The target is bS20, a protein of the small ribosomal subunit, here from a bacterium of the PVC group.

Target sequence: MPNIKSAKKRLLTSEKSRQGNKSVKSRITTTRRKFISAVAGDDKTAADAAFGTFCSALDKGVKRGAIKKNNANRRKSRAAARLSSGFAA

The binder is a nanobody of 118 residues, starting as: EVQLQASGGGLVQPGGSLRLSCAASGIDSSLYSMSWYRQAPGKQREVVATISTRGIPLYQDSVEGRFTISRDMAKNTVYLQMNSLKPEDTAVYFCNARSISPTRESYWGQGTQVTVSS

Predicted structure:
């Protein structure tokens, strides 16, 4: 009988971890979507703000182990390059 | 009159490929930021790929590595090459041209349907 409570606790803990990682990945997707929309709309103020939010979501993803640091760094670098190349003065 | 004519949609099996074309008239598309958007049933229109006036592309995460946006300056046309298509890519696809001027004027093409199913 003692293993039943341990198994139930482990199941609930695993579900919380899975929900947390799902939320972090969803935030990365959402913030990326907002960033590319602002870039496509040629709205530099919105793009600058969305870049910050996207980078924050990537950093949280690395901290939670949802994505690797090198992956996040490459995404940040590509986003920064597009941001610096694509707007009117 | 400015027109963006989107074409190239169709029905394909998962893993298949399509190339969308957006032929521009009434503008020189090289002076515009060009983008492909898509809208799936019951969802909001979202950007999938954009290419700057300097030719720098940016893609949504879900399509990066599978989709390629490009320009043909001689034909005043923008393309979206879609490879390794998945059912979740099913949507109406639209092209958009946005001026880099302070007014940020834009033009939309008609949609072209892409359906990915077995």
């Amino acid at each position: 009988m003692p293993n039943i409570k341990s198994a139930k606790k482990r199941l609930l803990t695993s579900e919380k971890s899975r929900q947390g990682n799902k939320s972090v990945k969803s935030r990365i997707t959402t913030t990326r979507r907002k960033f590319i929309s602002a870039v496509a709309g040629d709205d530099k103020t919105a793009a600058d703000a969305a870049f910050g939010t996207f980078c924050s979501a990537l950093d949280k993803g690395v901290k939670r182990g949802a994505i690797k640091k090198n992956n996040a760094n490459r995404r940040k670098s590509r986003a920064a390059a597009r941001l610096s190349s694509g707007f009117a003065a | 009159e400015v027109q963006l004519q989107a074409s190239g949609g169709g029905l394909v099996q998962p893993g298949g490929s399509l190339r969308l074309s957006c032929a521009a008239s009434g503008i020189d598309s090289s002076l515009y930021s060009m983008s492909w958007y898509r809208q799936a049933p019951g969802k909001q229109r979202e950007v999938v790929a954009t290419i700057s006036t300097r030719g720098i592309p940016l893609y949504q995460d879900s399509v990066e590595g599978r989709f390629t946006i490009s320009r043909d300056m001689a034909k005043n046309t923008v393309y979206l090459q879609m490879n390794s298509l998945k059912p979740e890519d099913t949507a109406v696809y639209f092209c958009n041209a946005r001026s880099i001027s302070p007014t940020r004027e834009s033009y939309w093409g008609q949609g072209t349907q892409v359906t990915v199913s077995s």

The site spans two target helices, one carrying R32 and I36 and the other R82, plus a loop at G41 and D42. Numbering is sequential along each chain, with no antibody scheme. All structures and outcomes here are predictions from a structural model, and none has been measured. Each trial mutates the incumbent, the best design so far, and is compared with it.

## Trial 1: I56V and Y59H

Does the I56V, Y59H variant gain or lose affinity? It is predicted to gain, and becomes the incumbent. In CDR2, valine keeps isoleucine's packing and backbone hydrogen bond with target R82 and adds contact with A81 and S85. Histidine preserves tyrosine's backbone bond to target R32. The extra packing may help, but neither mutation is tested alone.

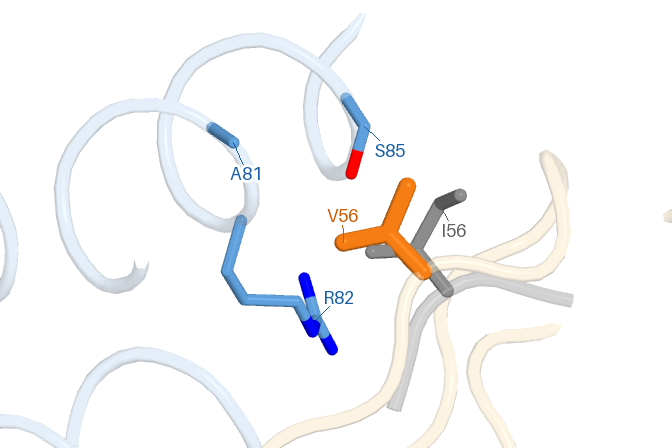
I56V beside target A81, R82 and S85, with the old side chain gray, the new one orange and target residues blue. These views use one predicted model apiece and draw its polar contacts as dashes; the text goes by what most predictions agree on, which may be fewer bonds.

## Trial 2: T50F

Would T50F hurt the binder's grip? No, the modelled grip improves, and the mutation stays. This CDR2 position trades a hydrogen bond to target R82 for packing against V39, A40 and G86, a largely nonpolar patch that plausibly suits an aromatic ring. The backbone bond to target R82 passes from binder V56 to P57.

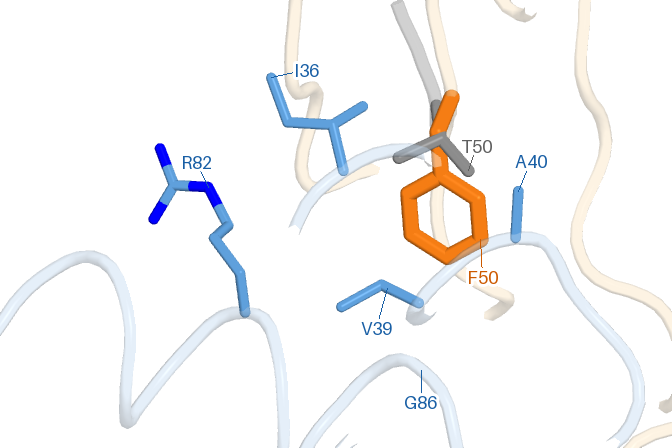
T50F with target I36, V39, A40, R82 and G86.

## Trial 3: V56D and R98Y

With V56D and R98Y, is binding lost? Yes, predicted binding falls sharply, and both are discarded. In the incumbent, V56 rests against target R82, while R98 in CDR3 bonds to the target's A40 backbone and touches G41 and D42. The variant cannot be placed reliably, so its contacts are unknown and neither mutation can be singled out.

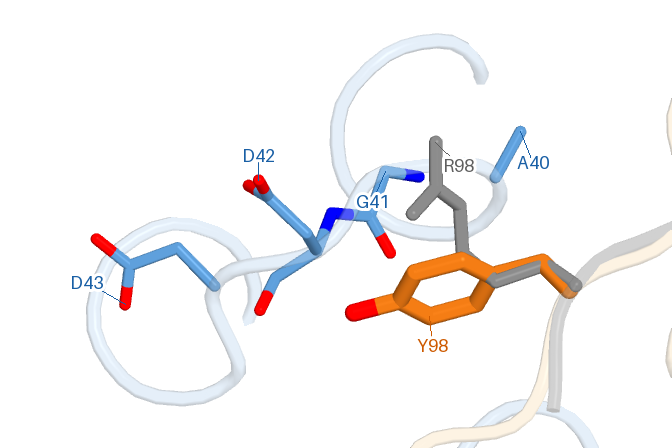
R98Y, laid onto the earlier design's pose, with target A40, G41, D42 and D43.

## Trial 4: V56M

Does the V56M variant bind more tightly or more loosely than the incumbent? Much more tightly, by prediction, and it takes over. Valine by now touches only target R82, whereas methionine also reaches A81, probably thanks to its longer, flexible chain. Binder L58 picks up target F35, and binder I100 picks up F87 and A88.

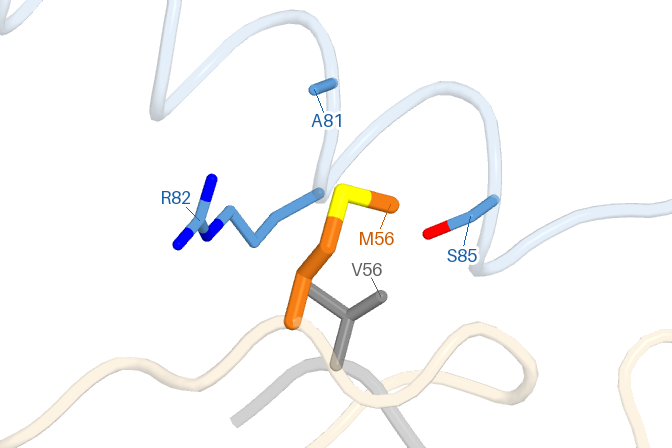
V56M with target A81, R82 and S85.

## Trial 5: R98L

How would R98L change engagement with the target? It greatly weakens computed engagement, so arginine stays. No dependable pose emerges for the variant. Leucine's side chain cannot replace arginine's hydrogen bond to the target's A40 backbone, nor its positive charge beside D42, which may explain the loss.

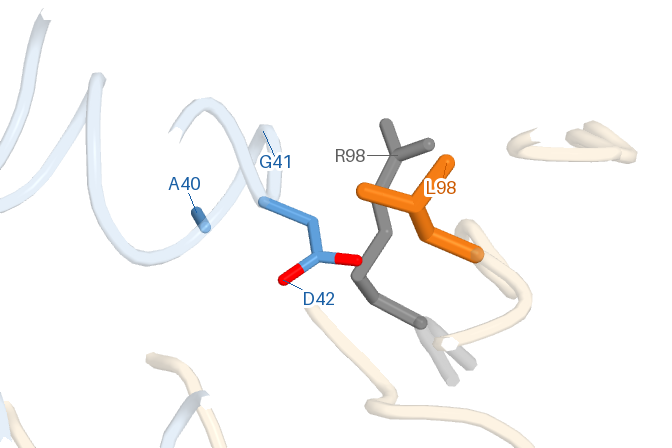
R98L with target A40, G41 and D42.

## Trial 6: R104I

Does R104I raise or lower affinity? Neither: predicted affinity is about the same, and the incumbent stands. In CDR3, R104 bonds to the target backbone at V39, G41 and G86 and touches D42 and F87. Isoleucine keeps only the D42 contact. Binder R98, however, leaves target A40 and takes over those bonds, apparently compensating.

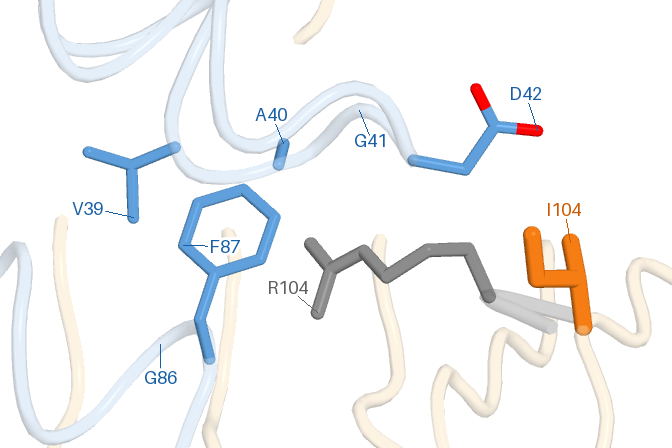
R104I with target V39, A40, G41, D42, G86 and F87.

## Trial 7: I100W

Would I100W hurt the binder's hold? Yes, it is expected to weaken it severely, and is dropped. Isoleucine in CDR3 lies against target G86, F87 and A88, with a main-chain hydrogen bond to A88. Tryptophan touches only A89, suggesting that it is too bulky to sit in the same place.

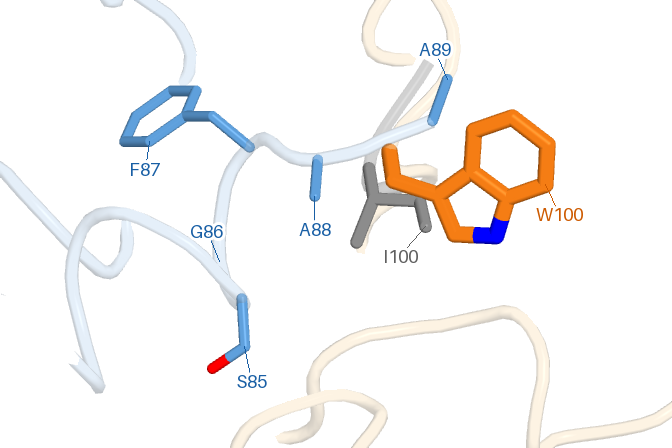
I100W with target S85, G86, F87, A88 and A89.

## Trial 8: M56I

With M56I, is binding lost? Yes, modelled binding declines steeply, and methionine stays. Isoleucine keeps target R82 but misses A81, and the contacts of binder L58 with target F35 and binder I100 with target F87 disappear. Both side chains are hydrophobic, so shape probably makes the difference.

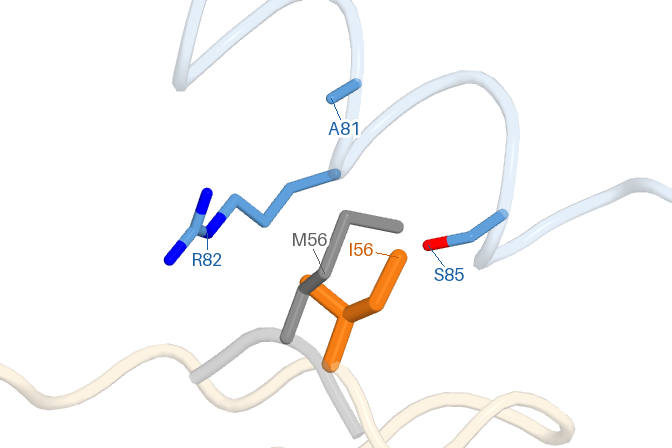
M56I with target A81, R82 and S85.

## Trial 9: S35N

Does S35N make binding tighter or looser? Neither, as the variant is predicted to bind about as well, and it is not adopted. Serine and asparagine at this CDR1 position both merely graze target A40, so there seems little to gain or lose.

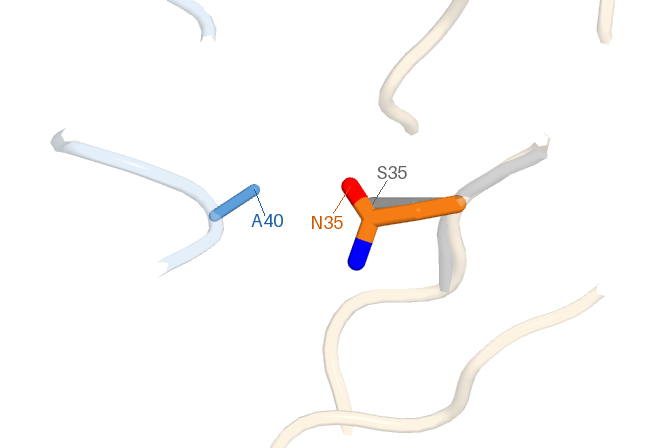
S35N with target A40.

## Trial 10: F50M

How would F50M change engagement? It weakens predicted engagement substantially, so phenylalanine remains. Methionine still meets target V39 and A40 but loses R82, which the ring also touches in the incumbent. Binder S52 loses its hydrogen bond to target S85 too. A broad, rigid ring may bridge the helices better than a flexible chain.

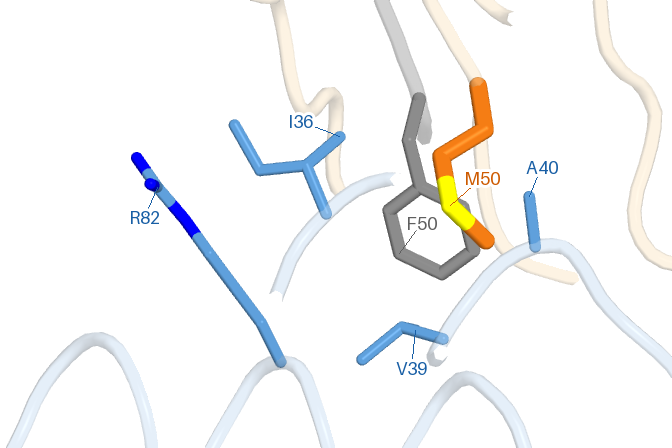
F50M with target I36, V39, A40 and R82.

## Trial 11: F50G and P57V

Does the F50G, P57V variant gain or lose affinity? It loses heavily in the model and is set aside, with no trustworthy pose to inspect. Glycine removes the ring that lies against target V39, A40 and R82. Valine replaces a CDR2 proline whose backbone bonds to R82. Lost packing, a looser loop or both could be responsible.

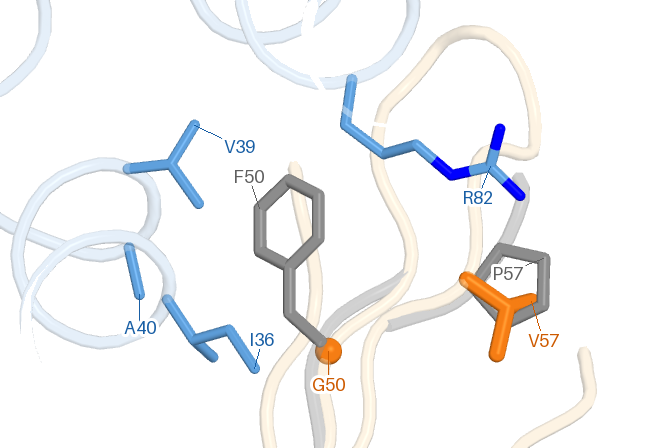
F50G and P57V, laid onto the earlier design's pose, with target I36, V39, A40 and R82.

## Trial 12: R104H

Would R104H hurt the grip? No, the computed grip improves, making this the incumbent. Histidine gives up arginine's bonds to the target backbone but keeps contact with D42 and F87. Binder R98 shifts to bond with target V39 and G41, and binder S33 bonds to G86. R98 also shifted with R104I, so histidine's advantage may lie in allowing this while still touching F87.

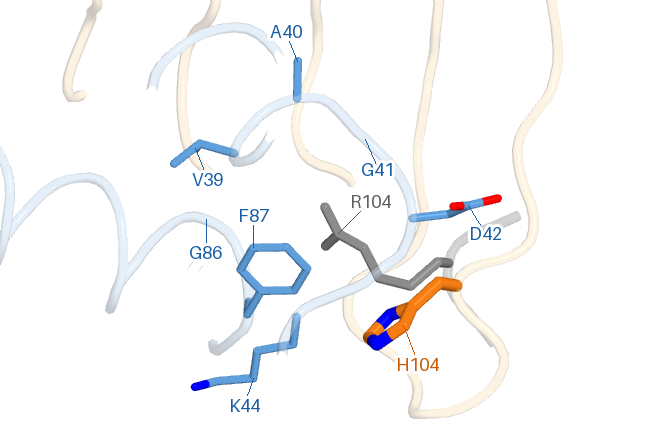
R104H with target V39, A40, G41, D42, K44, G86 and F87.

## Trial 13: S33K

With S33K, is binding lost? Yes, predicted binding drops markedly, and serine stays. In CDR1, serine bonds only to the target's G86 backbone, while lysine adds V39 and G41 and packs against A40 and G86. Yet binder T53 and R54 lose contacts with target S85, and binder H59 loses its bond to R32. The local gains seem to come at CDR2's expense.

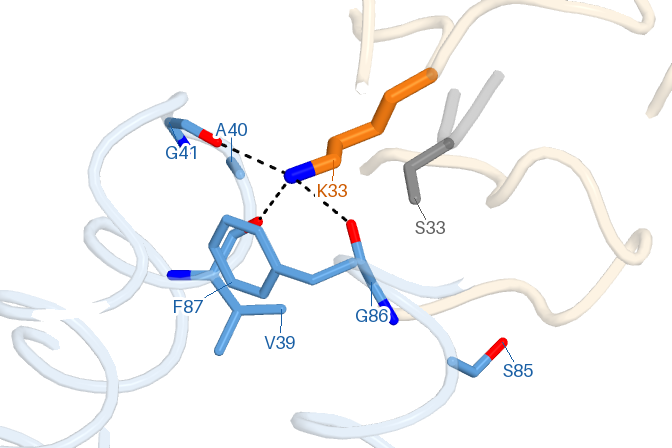
S33K with target V39, A40, G41, S85, G86 and F87.

## Trial 14: I100N and H104G

Do I100N and H104G together tighten or loosen binding? They are predicted to loosen it, and neither is kept. Asparagine retains target F87 but swaps packing on A88 and A89 for hydrogen bonds to the S85 and A88 backbone. Glycine makes no lasting contact where histidine met target D42 and F87. Either loss of packing could matter.

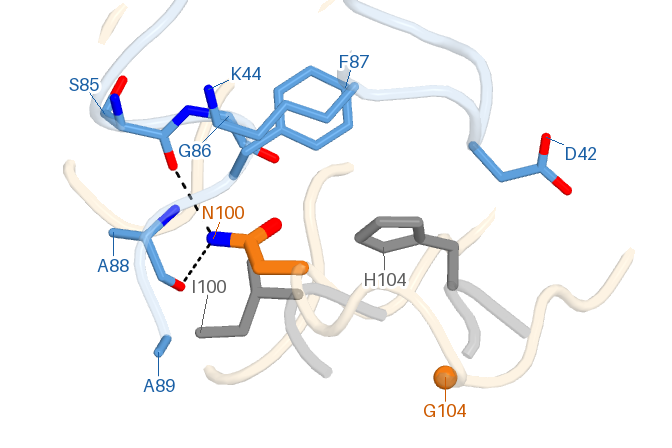
I100N and H104G with target D42, K44 and S85 through A89.

## Trial 15: H104N

How would H104N change engagement? It weakens modelled engagement, so histidine remains. Asparagine still touches target D42 and adds a bond to its backbone, but loses F87, again suggesting that this contact matters. Binder S33, T53 and R54 also lose bonds to the target's C-terminal backbone.

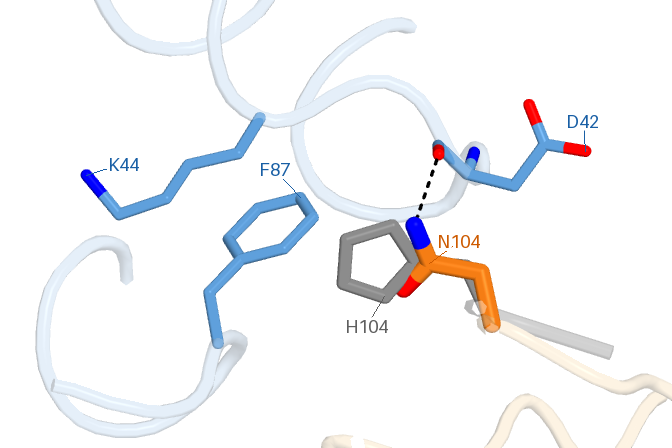
H104N with target D42, K44 and F87.

## Trial 16: M56Y

Does M56Y raise or lower affinity? Neither: expected affinity is roughly unchanged, and the incumbent holds. Tyrosine covers target A81 and R82 just as methionine does, though binder R54 loses its bond to target A89. Reach seems to count for more here than the exact chemistry.

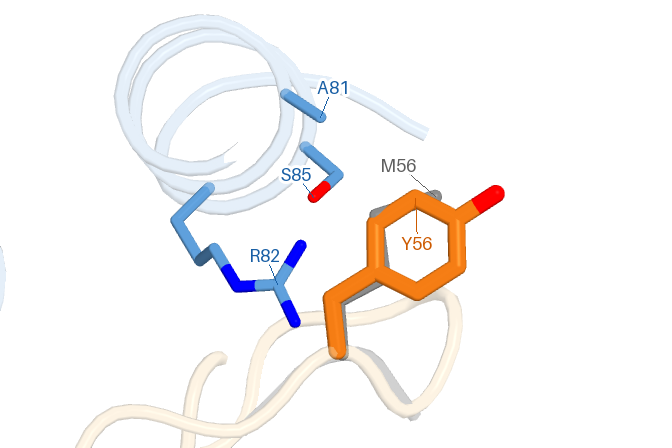
M56Y with target A81, R82 and S85.

## Trial 17: M56I

Would M56I hurt the grip now that the binder carries H104? Yes, predicted binding weakens, though less drastically than before, and methionine stays. Isoleucine again touches target R82 without A81, and binder T53 loses its bond to the target's S85 backbone. The repeat supports the case for reach.

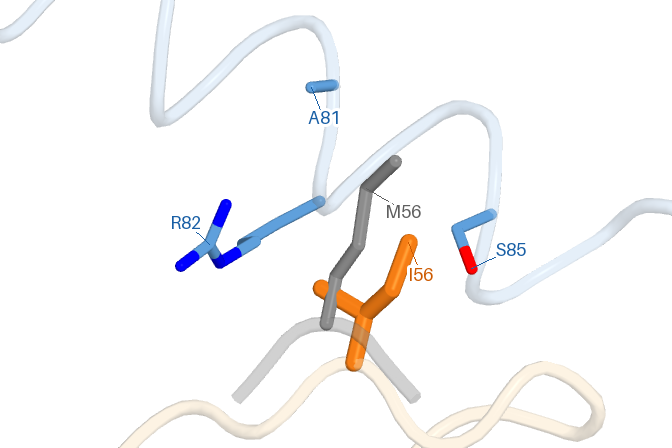
M56I with target A81, R82 and S85.

## The resulting design

The best design comes from trial 12 and carries T50F, I56M, Y59H and R104H. It is predicted to bind far better than the starting nanobody, with a confidently modelled interface.

Final sequence: EVQLQASGGGLVQPGGSLRLSCAASGIDSSLYSMSWYRQAPGKQREVVAFISTRGMPLHQDSVEGRFTISRDMAKNTVYLQMNSLKPEDTAVYFCNARSISPTHESYWGQGTQVTVSS

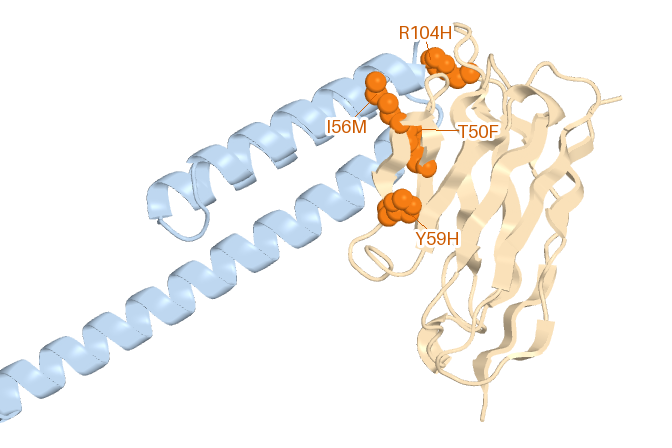
The whole final complex, with the target pale blue, the binder pale orange and the side chains changed by T50F, I56M, Y59H and R104H as orange spheres.

## What this target wants

Against the target's helices, the predictions favor substantial side chains in CDR2: phenylalanine at binder position 50 to cover target V39 and A40, and methionine or tyrosine at 56 to span target A81 and R82. Binder V47 and L58 add packing on target I36, and binder D61 forms a salt bridge with R32, though these positions were never varied.

In CDR3, they favor arginine at 98 to bond with the target backbone around G41, isoleucine at 100 along the target's tail, and histidine at 104 against target D42 and F87.

They argue against isoleucine or valine at binder position 56, methionine at 50, leucine at 98, tryptophan at 100, asparagine at 104 and lysine at 33. As those last two suggest, a new hydrogen bond is a poor bargain when established contacts are lost along the way.